What is the target? It is a plasmid stabilization protein from Pseudomonadota, a small bacterial protein whose sequence here may be one domain of a longer one.

Target sequence: MPRLIVTEGAAKGLERCRRFLSDKDPQVARRAAQAIERQFARLEESPEVGRPFPDLPELRVLIIEFGDSGYVALYRYERADDTAYVLAFRHQKEAGY

The binder is an antibody Fv, with a heavy chain (HC) and a light chain (LC), each numbered sequentially from its first residue.

Starting design: VH: EVQLVESGGGLVQPGGSLRLSCAASGFTIDKKELSWVRQAPGKGLEWVSVITAEGTPKYADSVKGRFTISRHNSKNTLYLQMNSLRAEDTAVYYCARQIGHKIVWGQGTTVTVSS VL: DIVMTQSPSFLSASVGDRVTITCRASQGISKYLAWYQQKPGKAPKLLIYAASKLQSGVPSRFSGSGSGTEFTLTISSLQPEDFATYYCQQSSLGPTWTFGQGTKLEIK

A model of the two together, with the target as the first chain:
């Protein structure tokens, strides 16, 4: 079973998203956290489920639907460690990857 | 077969230095996550340090600034440089590698810090 | 800075007993918890990973449950070889590990 590691870059993105929702509605923040957790669990079963990143094929993107929008997780699966490394995390409407 | 063999333990005075080695076989250590864990006599397991797959070292607060983890790819060996040793650093030191949710442990090497 | 707290620290039981050991995390760690068995002079042995998944070669009398902050290890019918110290370990969503203080299980 693959291991899941959230790197510092992804942890900052997750905290930013959590704080944004929690400031508006703590119950919505809890539901978003559950949706994220469910989708991260997919990486522990099928680490290649994400779409390949266009310019860096070793990287993958996991799309997490929530409400009218969602989140994007950038990750890499390392076979030798049987570990998926989540490298960055953002809301879909944020600028970036 | 993945194996880890620690060496370099011994008796050292407080304030002294010691370098532990972990020789790896059955895999190459380049770009691998590798860890040190210690266990003081009669006490529990304590995580000490990790070097990440990207090469970033991380340390427990109890050893920050005194211990340095590194790997030497051509020797296929992980190191722990221990400086400014204290009596509370006395322990069996294990080298460990995590593959998925499994940890492969070495047999340990004993460090004793005593006058 | 996730602190893992095991309960009890010491447990005396008889062969055939059902034994339960608990582990509490200071923050939510989802299911990223493992249980280890350690006998004197030996490296720790993995029993349970991902809170509830049995490691290959581990007897089915061992089981794990829990998520979030509360986790349990259960031995359904204690055998003589099960007298050891048990540790919970979190690897959370980062590369650092934290161990519980251990539960020493002794024969009554």
């Amino acid at each position: 079973m693959p291991r899941l590691i959230v790197t510092e870059g992804a942890a900052k993105g997750l905290e930013r998203c959590r704080r944004f929702l929690s400031d508006k509605d703590p119950q919505v923040a809890r539901r978003a956290a559950q949706a994220i957790e469910r989708q991260f669990a997919r990486l522990e079963e099928s680490p290649e489920v994400g779409r390949p990143f266009p310019d860096l094929p070793e990287l993958r993107v996991l799309i997490i639907e929530f409400g009218d929008s969602g989140y994007v997780a950038l990750y890499r699966y390392e076979r030798a460690d049987d570990t998926a490394y989540v490298l960055a995390f953002r809301h879909q409407k944020e600028a970036g990857y | 077969e993945v194996q880890l063999v620690e060496s370099g333990g011994g008796l050292v005075q407080p304030g002294g230095s010691l370098r532990l080695s972990c020789a790896a076989s059955g895999f190459t250590i380049d770009k691998k996550e590798l860890s040190w864990v210690r266990q003081a006599p009669g006490k529990g397991l304590e995580w000490v340090s990790v070097i990440t797959a990207e090469g970033t070292p991380k340390y427990a607060d109890s050893v920050k600034g005194r211990f340095t983890i590194s790997r030497h790819n051509s020797k296929n060996t992980l190191y722990l440089q221990m400086n400014s040793l204290r009596a509370e650093d006395t322990a069996v030191y294990y080298c460990a590698r995590q593959i998925g949710h499994k940890i492969v442990w070495g047999q340990g090497t004993t460090v004793t810090v005593s006058s | 800075d996730i602190v893992m707290t095991q309960s009890p620290s010491f447990l005396s039981a008889s062969v055939g007993d059902r034994v339960t050991i608990t582990c509490r995390a200071s923050q939510g760690i989802s299911k990223y918890l493992a249980w280890y068995q350690q006998k004197p002079g030996k490296a720790p042995k993995l029993l349970i990973y991902a809170a509830s998944k049995l490691q290959s070669g581990v007897p089915s009398r061992f089981s794990g449950s829990g998520s979030g902050t509360e986790f349990t290890l259960t031995i359904s019918s204690l055998q003589p070889e099960d007298f050891a110290t048990y540790y919970c370990q979190q690897s959370s969503l980062g590369p650092t590990w934290t161990f519980g203080q251990g539960t020493k299980l002794e024969i009554k």

Where on the target are we working? The site joins the first strand and its flanking loops (Met1 to Thr7) to a second strand region running from Arg76 to Leu87, with Glu8 and Glu44 contributed by helices. It mixes acids such as Glu78 and Asp81 with a base, Arg3, and with less polar residues such as Val6, Tyr85 and Leu87. Nothing has been tested in a laboratory: the structures are computed, and each verdict rests on how a structure prediction model rates the interface.

## Step 1: HC K32R

What happens when Lys32, in the first heavy-chain loop (CDR-H1), becomes arginine, keeping its positive charge? Predicted binding is stronger, and R32 joins the parent. The starting design has no reliable modelled placement, so there are no old contacts to compare. The new Arg32 lies at the edge of the target's Glu78, Ala80 and Asp81, touching them only lightly. Arginine's broader charged group may suit the two acids better, though that is an inference.

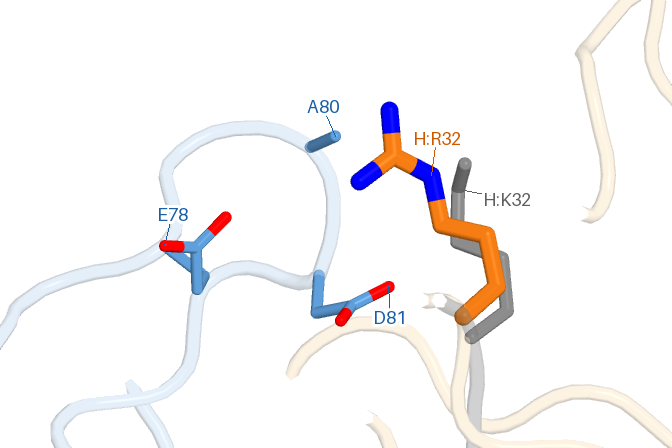
Close-up of HC K32R, with the old side chain in gray, the new one in orange and target residues Glu78, Ala80 and Asp81 in blue. These views use one predicted model apiece and draw its polar contacts as dashes; only those that persist from model to model count as bonds in the text.

## Step 2: HC G100D

Gly100 sits in the third heavy-chain loop (CDR-H3) and has no side chain. What if it gains a short, acidic one? The aspartate mutant is predicted to bind far more weakly, so the parent keeps its glycine. In the parent, the backbone of Gly100 hydrogen-bonds to the backbone of the target's Asp81. The mutant has no dependable placement, so its contacts cannot be read. Perhaps there is simply too little room for a side chain.

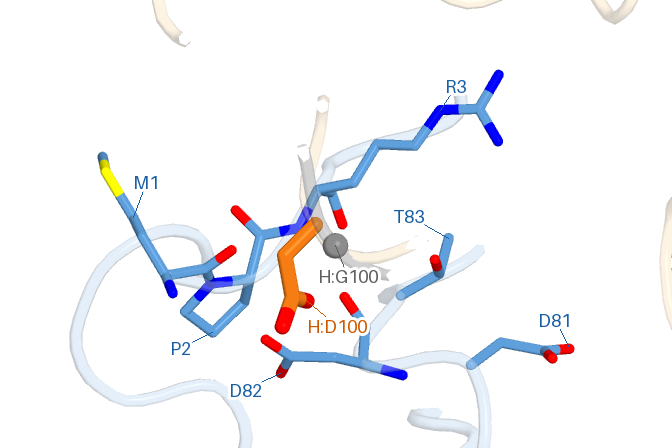
Close-up of HC G100D, the variant laid onto the earlier design's pose, with target residues including Arg3, Asp81 and Asp82.

## Step 3: HC G100N

Would asparagine, similar in size to aspartate but uncharged, fare differently at the same position? Again predicted binding is far weaker, and the parent is unchanged. The glycine's backbone bond to Asp81 is once more the contact at stake, and once more the mutant cannot be placed with confidence. Since asparagine carries no charge, repulsion between acids cannot be the general explanation; size remains a plausible one.

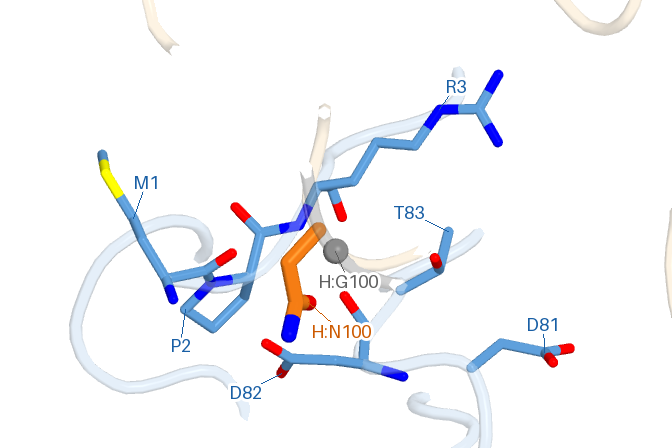
Close-up of HC G100N, the variant laid onto the earlier design's pose, with target residues including Arg3, Asp81 and Asp82.

## Step 4: HC Q98P

Two residues earlier in CDR-H3 is Gln98. What does the design gain or lose if this polar side chain becomes proline? The mutant is predicted to bind more tightly, and P98 enters the parent. Gln98 hydrogen-bonds to the target's Arg3 and rests against it; Pro98 keeps only the resting contact. A bond disappears while the prediction improves, so the listed contacts do not explain this gain.

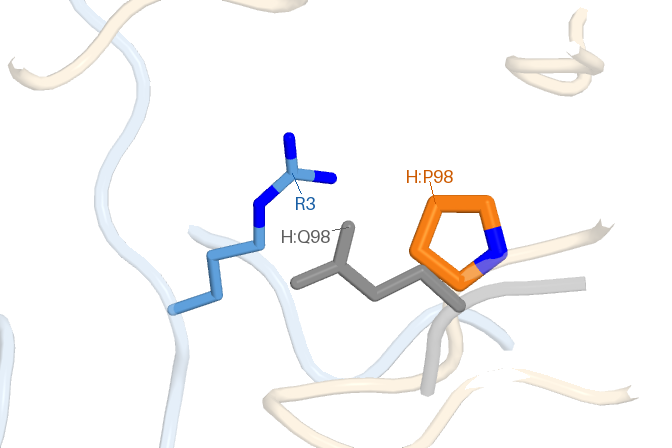
Close-up of HC Q98P, with target residue Arg3.

## Step 5: HC E54F

Glu54 is in the second heavy-chain loop (CDR-H2). What if its acid gives way to a large, greasy aromatic ring? Predicted binding is stronger, and F54 is carried forward. The old glutamate leans on the target's Thr7 alone, whereas the phenylalanine covers Thr7, Tyr85 and Leu87. A nonpolar ring probably suits this surface better than a charged group does.

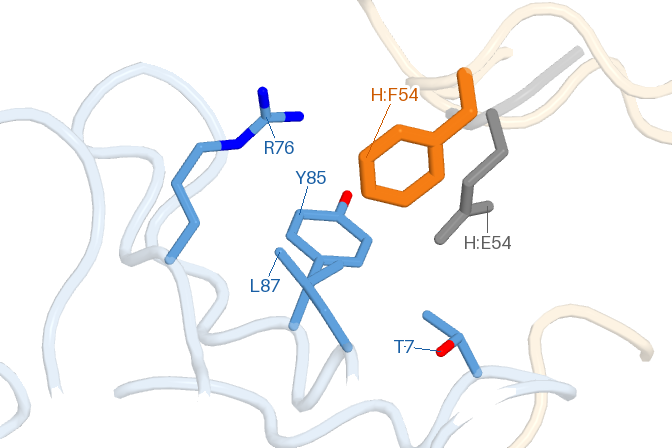
Close-up of HC E54F, with target residues Thr7, Arg76, Tyr85 and Leu87.

## Step 6: HC R32H

Back in CDR-H1, could histidine do the job of Arg32? It is predicted to bind more weakly, so arginine stays in the parent. Arg32 now forms salt bridges with Glu78 and Asp81; His32 retains a hydrogen bond to Asp81 and lies against it, but no longer engages Glu78. Elsewhere, HC Lys58 loses its salt bridge with Glu8. A likely reason is that histidine, usually mostly neutral, answers the two acids less well.

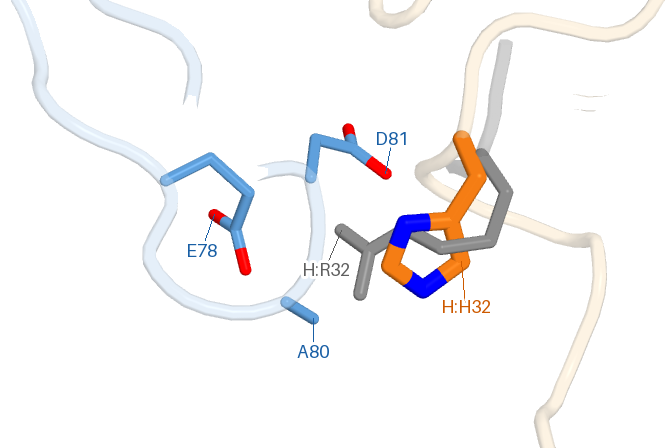
Close-up of HC R32H, with target residues Glu78, Ala80 and Asp81.

## Step 7: HC I103T

Ile103 lies near the end of CDR-H3. Does it matter if this greasy residue becomes the smaller, more polar threonine? Predicted binding is essentially unchanged, and the parent keeps isoleucine. Neither side chain has a lasting contact with the target, which fits the flat result.

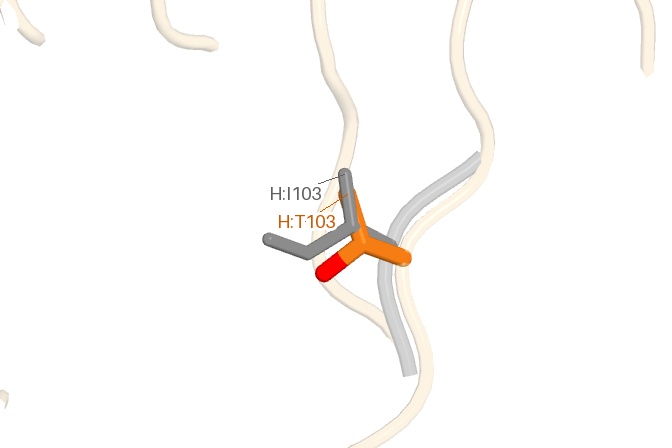
Close-up of HC I103T, with no target residue close enough to be drawn.

## Step 8: HC G100S/LC Y32W/L93Y

What if three mutations arrive together: a small serine at HC Gly100, tryptophan at LC Tyr32 in CDR-L1, and tyrosine at LC Leu93 in CDR-L3? The trio is predicted to bind more weakly, and the parent stands. Ser100 keeps the backbone bond to Asp81 and adds hydrogen bonds to Asp82 and to the backbone of Met1. Trp32 keeps its bond to Glu44 and also reaches Met1, while Tyr93 gives up contact with Val6 but still meets Leu4. Yet salt bridges from HC Lys58 to Glu8 and from LC Lys31 to Glu44 vanish, as does HC His101's contact with Met1. Those losses may outweigh the gains; which mutation is responsible cannot be told.

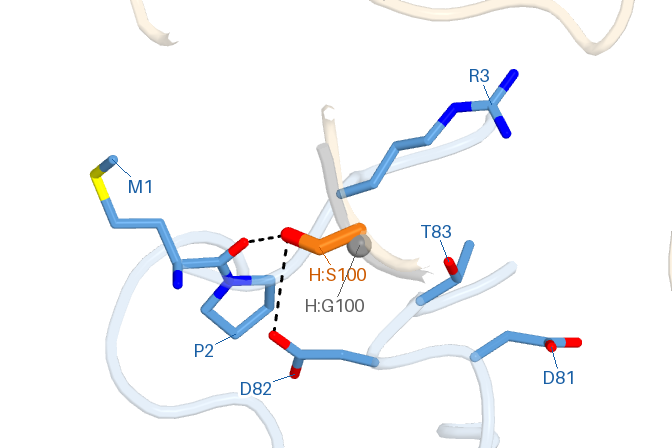
Close-up of HC G100S, with target residues including Met1, Asp81 and Asp82.

## Step 9: HC E33R/LC S30V/K31R

Now consider a reversal of charge at HC Glu33 in CDR-H1, joined by valine for Ser30 and arginine for Lys31 in the light chain's CDR-L1. How does the set fare? Predicted binding is far weaker, and none of the three is kept. In the parent, Glu33 forms a salt bridge with the target's Arg3 and LC Lys31 forms one with Glu44, while LC Ser30 has no steady contact. The mutant lacks a trustworthy pose. Putting arginine opposite Arg3 would set like charges against each other, a reasonable suspicion that this combined step cannot confirm.

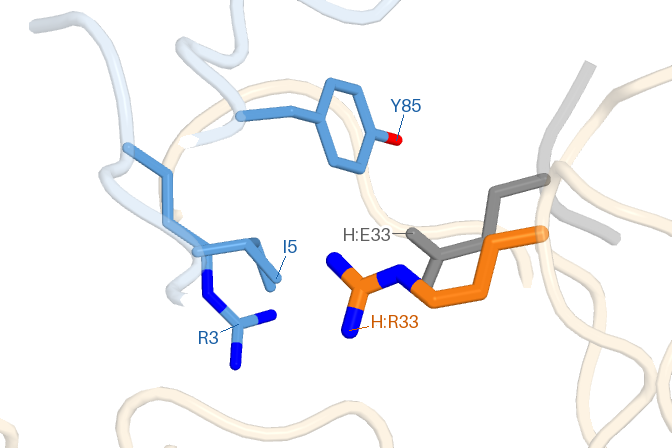
Close-up of HC E33R, with target residues Arg3, Ile5 and Tyr85.

## Step 10: HC G100H

What about histidine at HC Gly100, a bulkier choice with a ring? The result is a far weaker predicted interaction, and glycine remains in the parent. The backbone bond to Asp81 is again what the parent has, and the mutant again yields no pose worth interpreting. A lack of space for the side chain would fit here too.

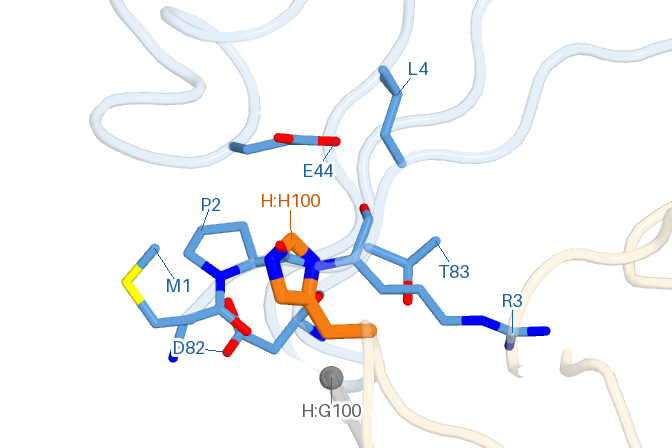
Close-up of HC G100H, the variant laid onto the earlier design's pose, with target residues including Arg3, Leu4 and Asp82.

## Step 11: HC T52V/A53S/G55I

Around Phe54 in CDR-H2, three neighbors change at once: Thr52 to valine, Ala53 to serine and Gly55 to isoleucine. What does remodeling this loop do? The triple mutant is predicted to bind more tightly and becomes the parent. Val52 grazes Tyr85, Ser53 gives up Ala53's contact with Tyr85, and Ile55 settles against Thr7. Nearby, Phe54 also reaches Glu78, and HC Glu33 gains a bond to Tyr85 and a backbone hydrogen bond to Asp81. The cost is LC Leu93's contacts with Leu4 and Val6. Added nonpolar surface may help, but the three mutations cannot be ranked separately.

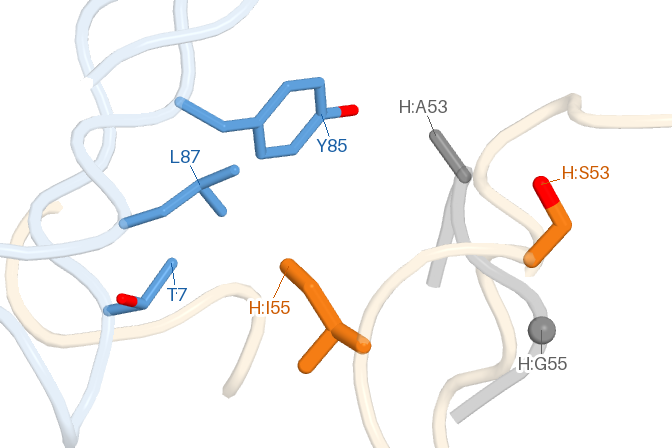
Close-up of HC G55I and A53S, the old binder laid onto the new pose, with target residues Thr7, Tyr85 and Leu87.

## Step 12: LC S91N

In the light chain's CDR-L3, does exchanging Ser91 for the larger, still polar asparagine make a difference? The model sees hardly any, and the parent keeps serine. Ser91 only brushes Ile5; Asn91 brushes Ile5 and Leu4. Such marginal contact offers little to gain or lose.

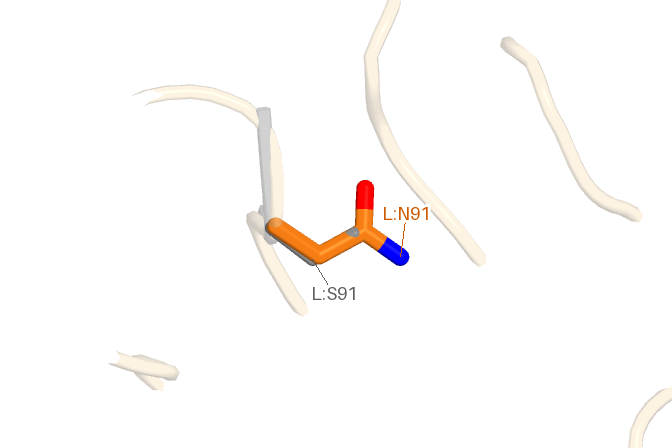
Close-up of LC S91N, with no target residue close enough to be drawn.

## Step 13: LC K53R

Can arginine replace Lys53 in CDR-L2, one positive side chain for another? Predicted binding stays about level, and lysine remains in the parent. Both residues rest against the target's Met1, so the charge and the listed contact are preserved together.

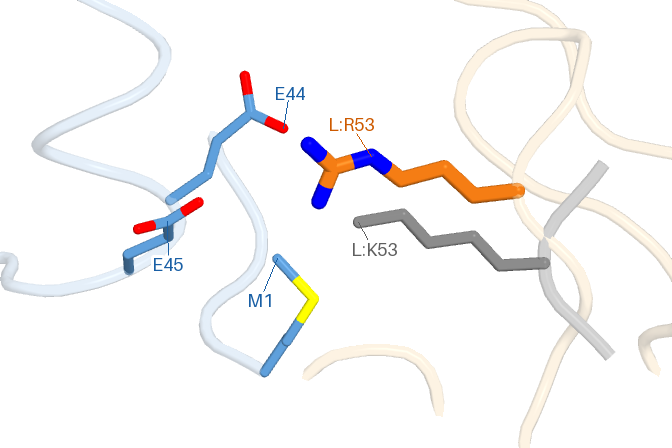
Close-up of LC K53R, with target residues Met1, Glu44 and Glu45.

## Step 14: HC F54Y

Tyrosine is phenylalanine plus a hydroxyl. What does that small polar addition do at HC position 54? The mutant is predicted to bind more weakly, so Phe54 stays. Tyr54 preserves all the ring's contacts with Arg76, Glu78, Tyr85 and Leu87, and even adds a hydrogen bond to Glu78. Elsewhere, though, HC Pro98 leaves Arg3, and LC Ser92 and Gly94 lose their backbone bonds to Val6. The extra polar group may sit poorly on this largely nonpolar contact, but that is only an inference.

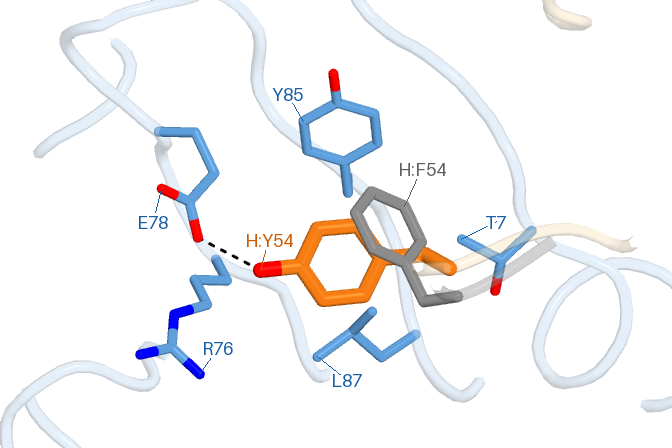
Close-up of HC F54Y, the old binder laid onto the new pose, with target residues including Glu78, Tyr85 and Leu87.

## Step 15: HC R97K

At the start of CDR-H3, is Arg97 needed, or will lysine serve? Predicted binding is much the same, and the parent retains arginine. Both form a salt bridge with Asp81, but lysine drops the bond to the backbone of Ala80. HC Arg32 also loses contacts with Glu78 and Ala80, and HC Glu33 its backbone bond to Asp81. The preserved positive charge may matter most, although the contacts do not show why the other losses cost so little.

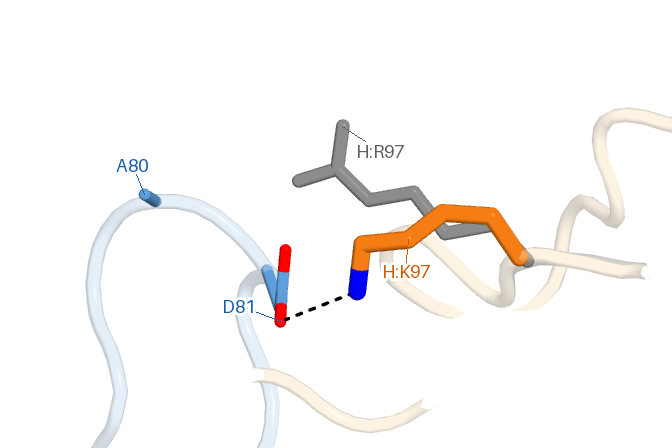
Close-up of HC R97K, with target residues Ala80 and Asp81.

## Step 16: LC S92A

What does the hydroxyl of Ser92 in CDR-L3 contribute, if alanine removes it? Predicted binding barely moves, and serine stays in the parent. The hydrogen bond here runs from backbone to backbone, to Val6, and survives the mutation. LC Leu93 also comes to rest against Val6. The serine side chain seems dispensable.

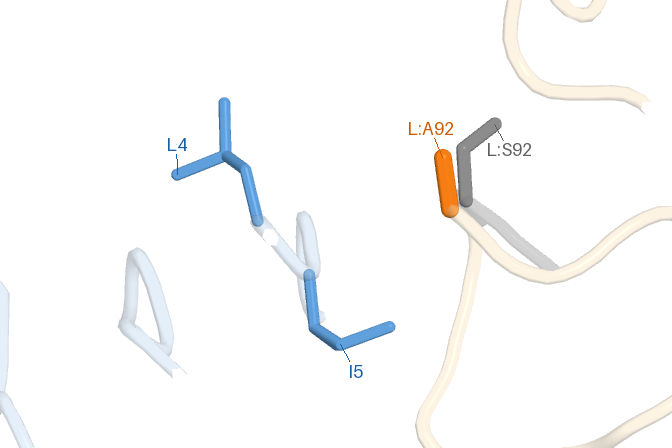
Close-up of LC S92A, with target residues Leu4 and Ile5.

## Step 17: LC L93I

Next door, does the shape of a greasy side chain matter when Leu93 becomes isoleucine? No real change is predicted, and leucine remains. Each makes only slight contact with Val6, and the two are alike in size and polarity, so a neutral result is unsurprising.

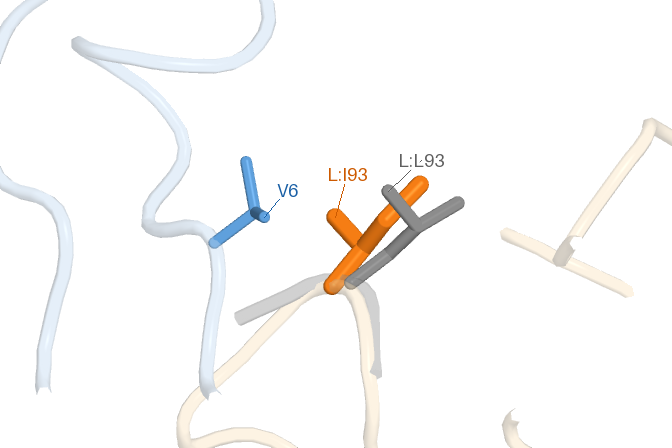
Close-up of LC L93I, with target residue Val6.

## Step 18: HC E33D/I99G/LC G94Y

What if HC Glu33 shortens to aspartate, HC Ile99 in CDR-H3 shrinks to glycine, and LC Gly94 in CDR-L3 grows into tyrosine? Together they are predicted to bind far more weakly, and the parent is untouched. At stake are Glu33's salt bridge with Arg3 and its bonds to Asp81 and Tyr85, Ile99's contact with Asp81, and Gly94's backbone bond to Val6. No reliable pose shows which of these fail, and the combination hides which mutation does the harm.

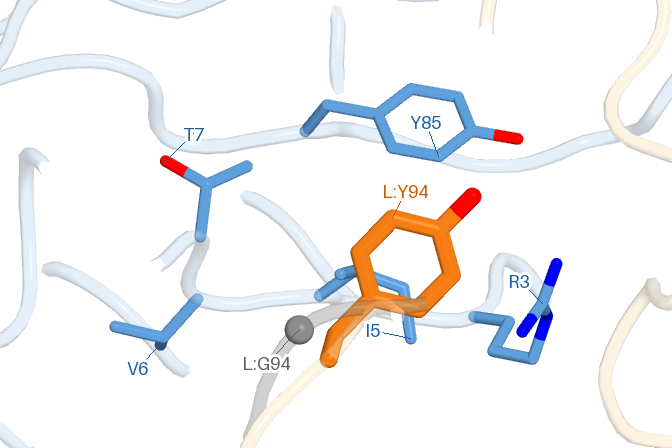
Close-up of LC G94Y, the variant laid onto the earlier design's pose, with target residues including Arg3, Val6 and Tyr85.

## The final design

Which design stands at the end? It is the parent from step 11, carrying HC K32R, Q98P, E54F and T52V/A53S/G55I. It is predicted to bind far more tightly than the start, with an interface modelled confidently.

Final design: VH: EVQLVESGGGLVQPGGSLRLSCAASGFTIDKRELSWVRQAPGKGLEWVSVIVSFITPKYADSVKGRFTISRHNSKNTLYLQMNSLRAEDTAVYYCARPIGHKIVWGQGTTVTVSS VL: DIVMTQSPSFLSASVGDRVTITCRASQGISKYLAWYQQKPGKAPKLLIYAASKLQSGVPSRFSGSGSGTEFTLTISSLQPEDFATYYCQQSSLGPTWTFGQGTKLEIK

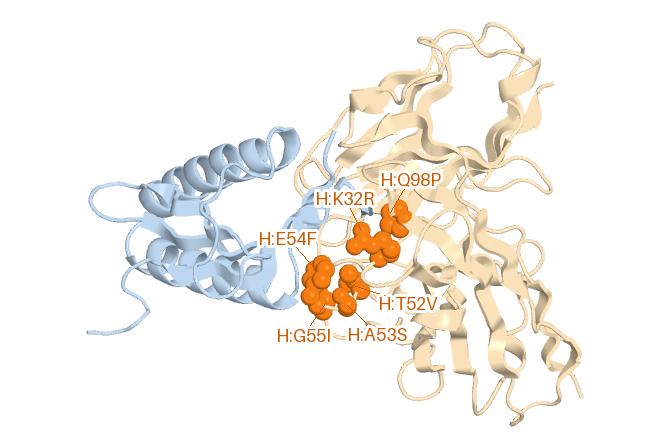
The whole final complex, with the target in pale blue, the binder in pale orange and the side chains that differ from the start as orange spheres.

## What this target wants from a binder

What do the predictions favor? First, positive charge facing the acids. HC Arg32 meets Glu78 and Asp81, and at this position arginine is favored over both lysine and histidine. HC Arg97 also pairs with Asp81, but lysine serves about equally well there. HC Lys58 and LC Lys31 reach Glu8 and Glu44, though neither is tested alone.

Second, a nonpolar aromatic at HC position 54, over Thr7, Tyr85 and Leu87. Phenylalanine is favored over glutamate and tyrosine, so an extra hydrogen bond is not automatically a gain. The valine, serine and isoleucine around it help as a group, with no individual credit.

Third, an acid facing Arg3. HC Glu33 fills that role, and both sets of mutations that alter it are predicted to be far weaker, but neither isolates it. Nearby, proline is favored over glutamine at HC position 98, for reasons the contacts leave open.

Fourth, glycine at HC position 100, whose backbone bonds to Asp81. Aspartate, asparagine and histidine each cause a large predicted loss, and serine appears only in a weaker trio. Avoid side chains here. LC Gly94 also bonds through its backbone, so caution is sensible, though its replacement is never tested alone.

Where is there freedom? HC position 103 and LC positions 53, 91, 92 and 93 tolerate the single mutations tried, with little predicted effect. One open question remains: HC Lys31 sits close to Arg76, like charge near like, and no step tests a replacement.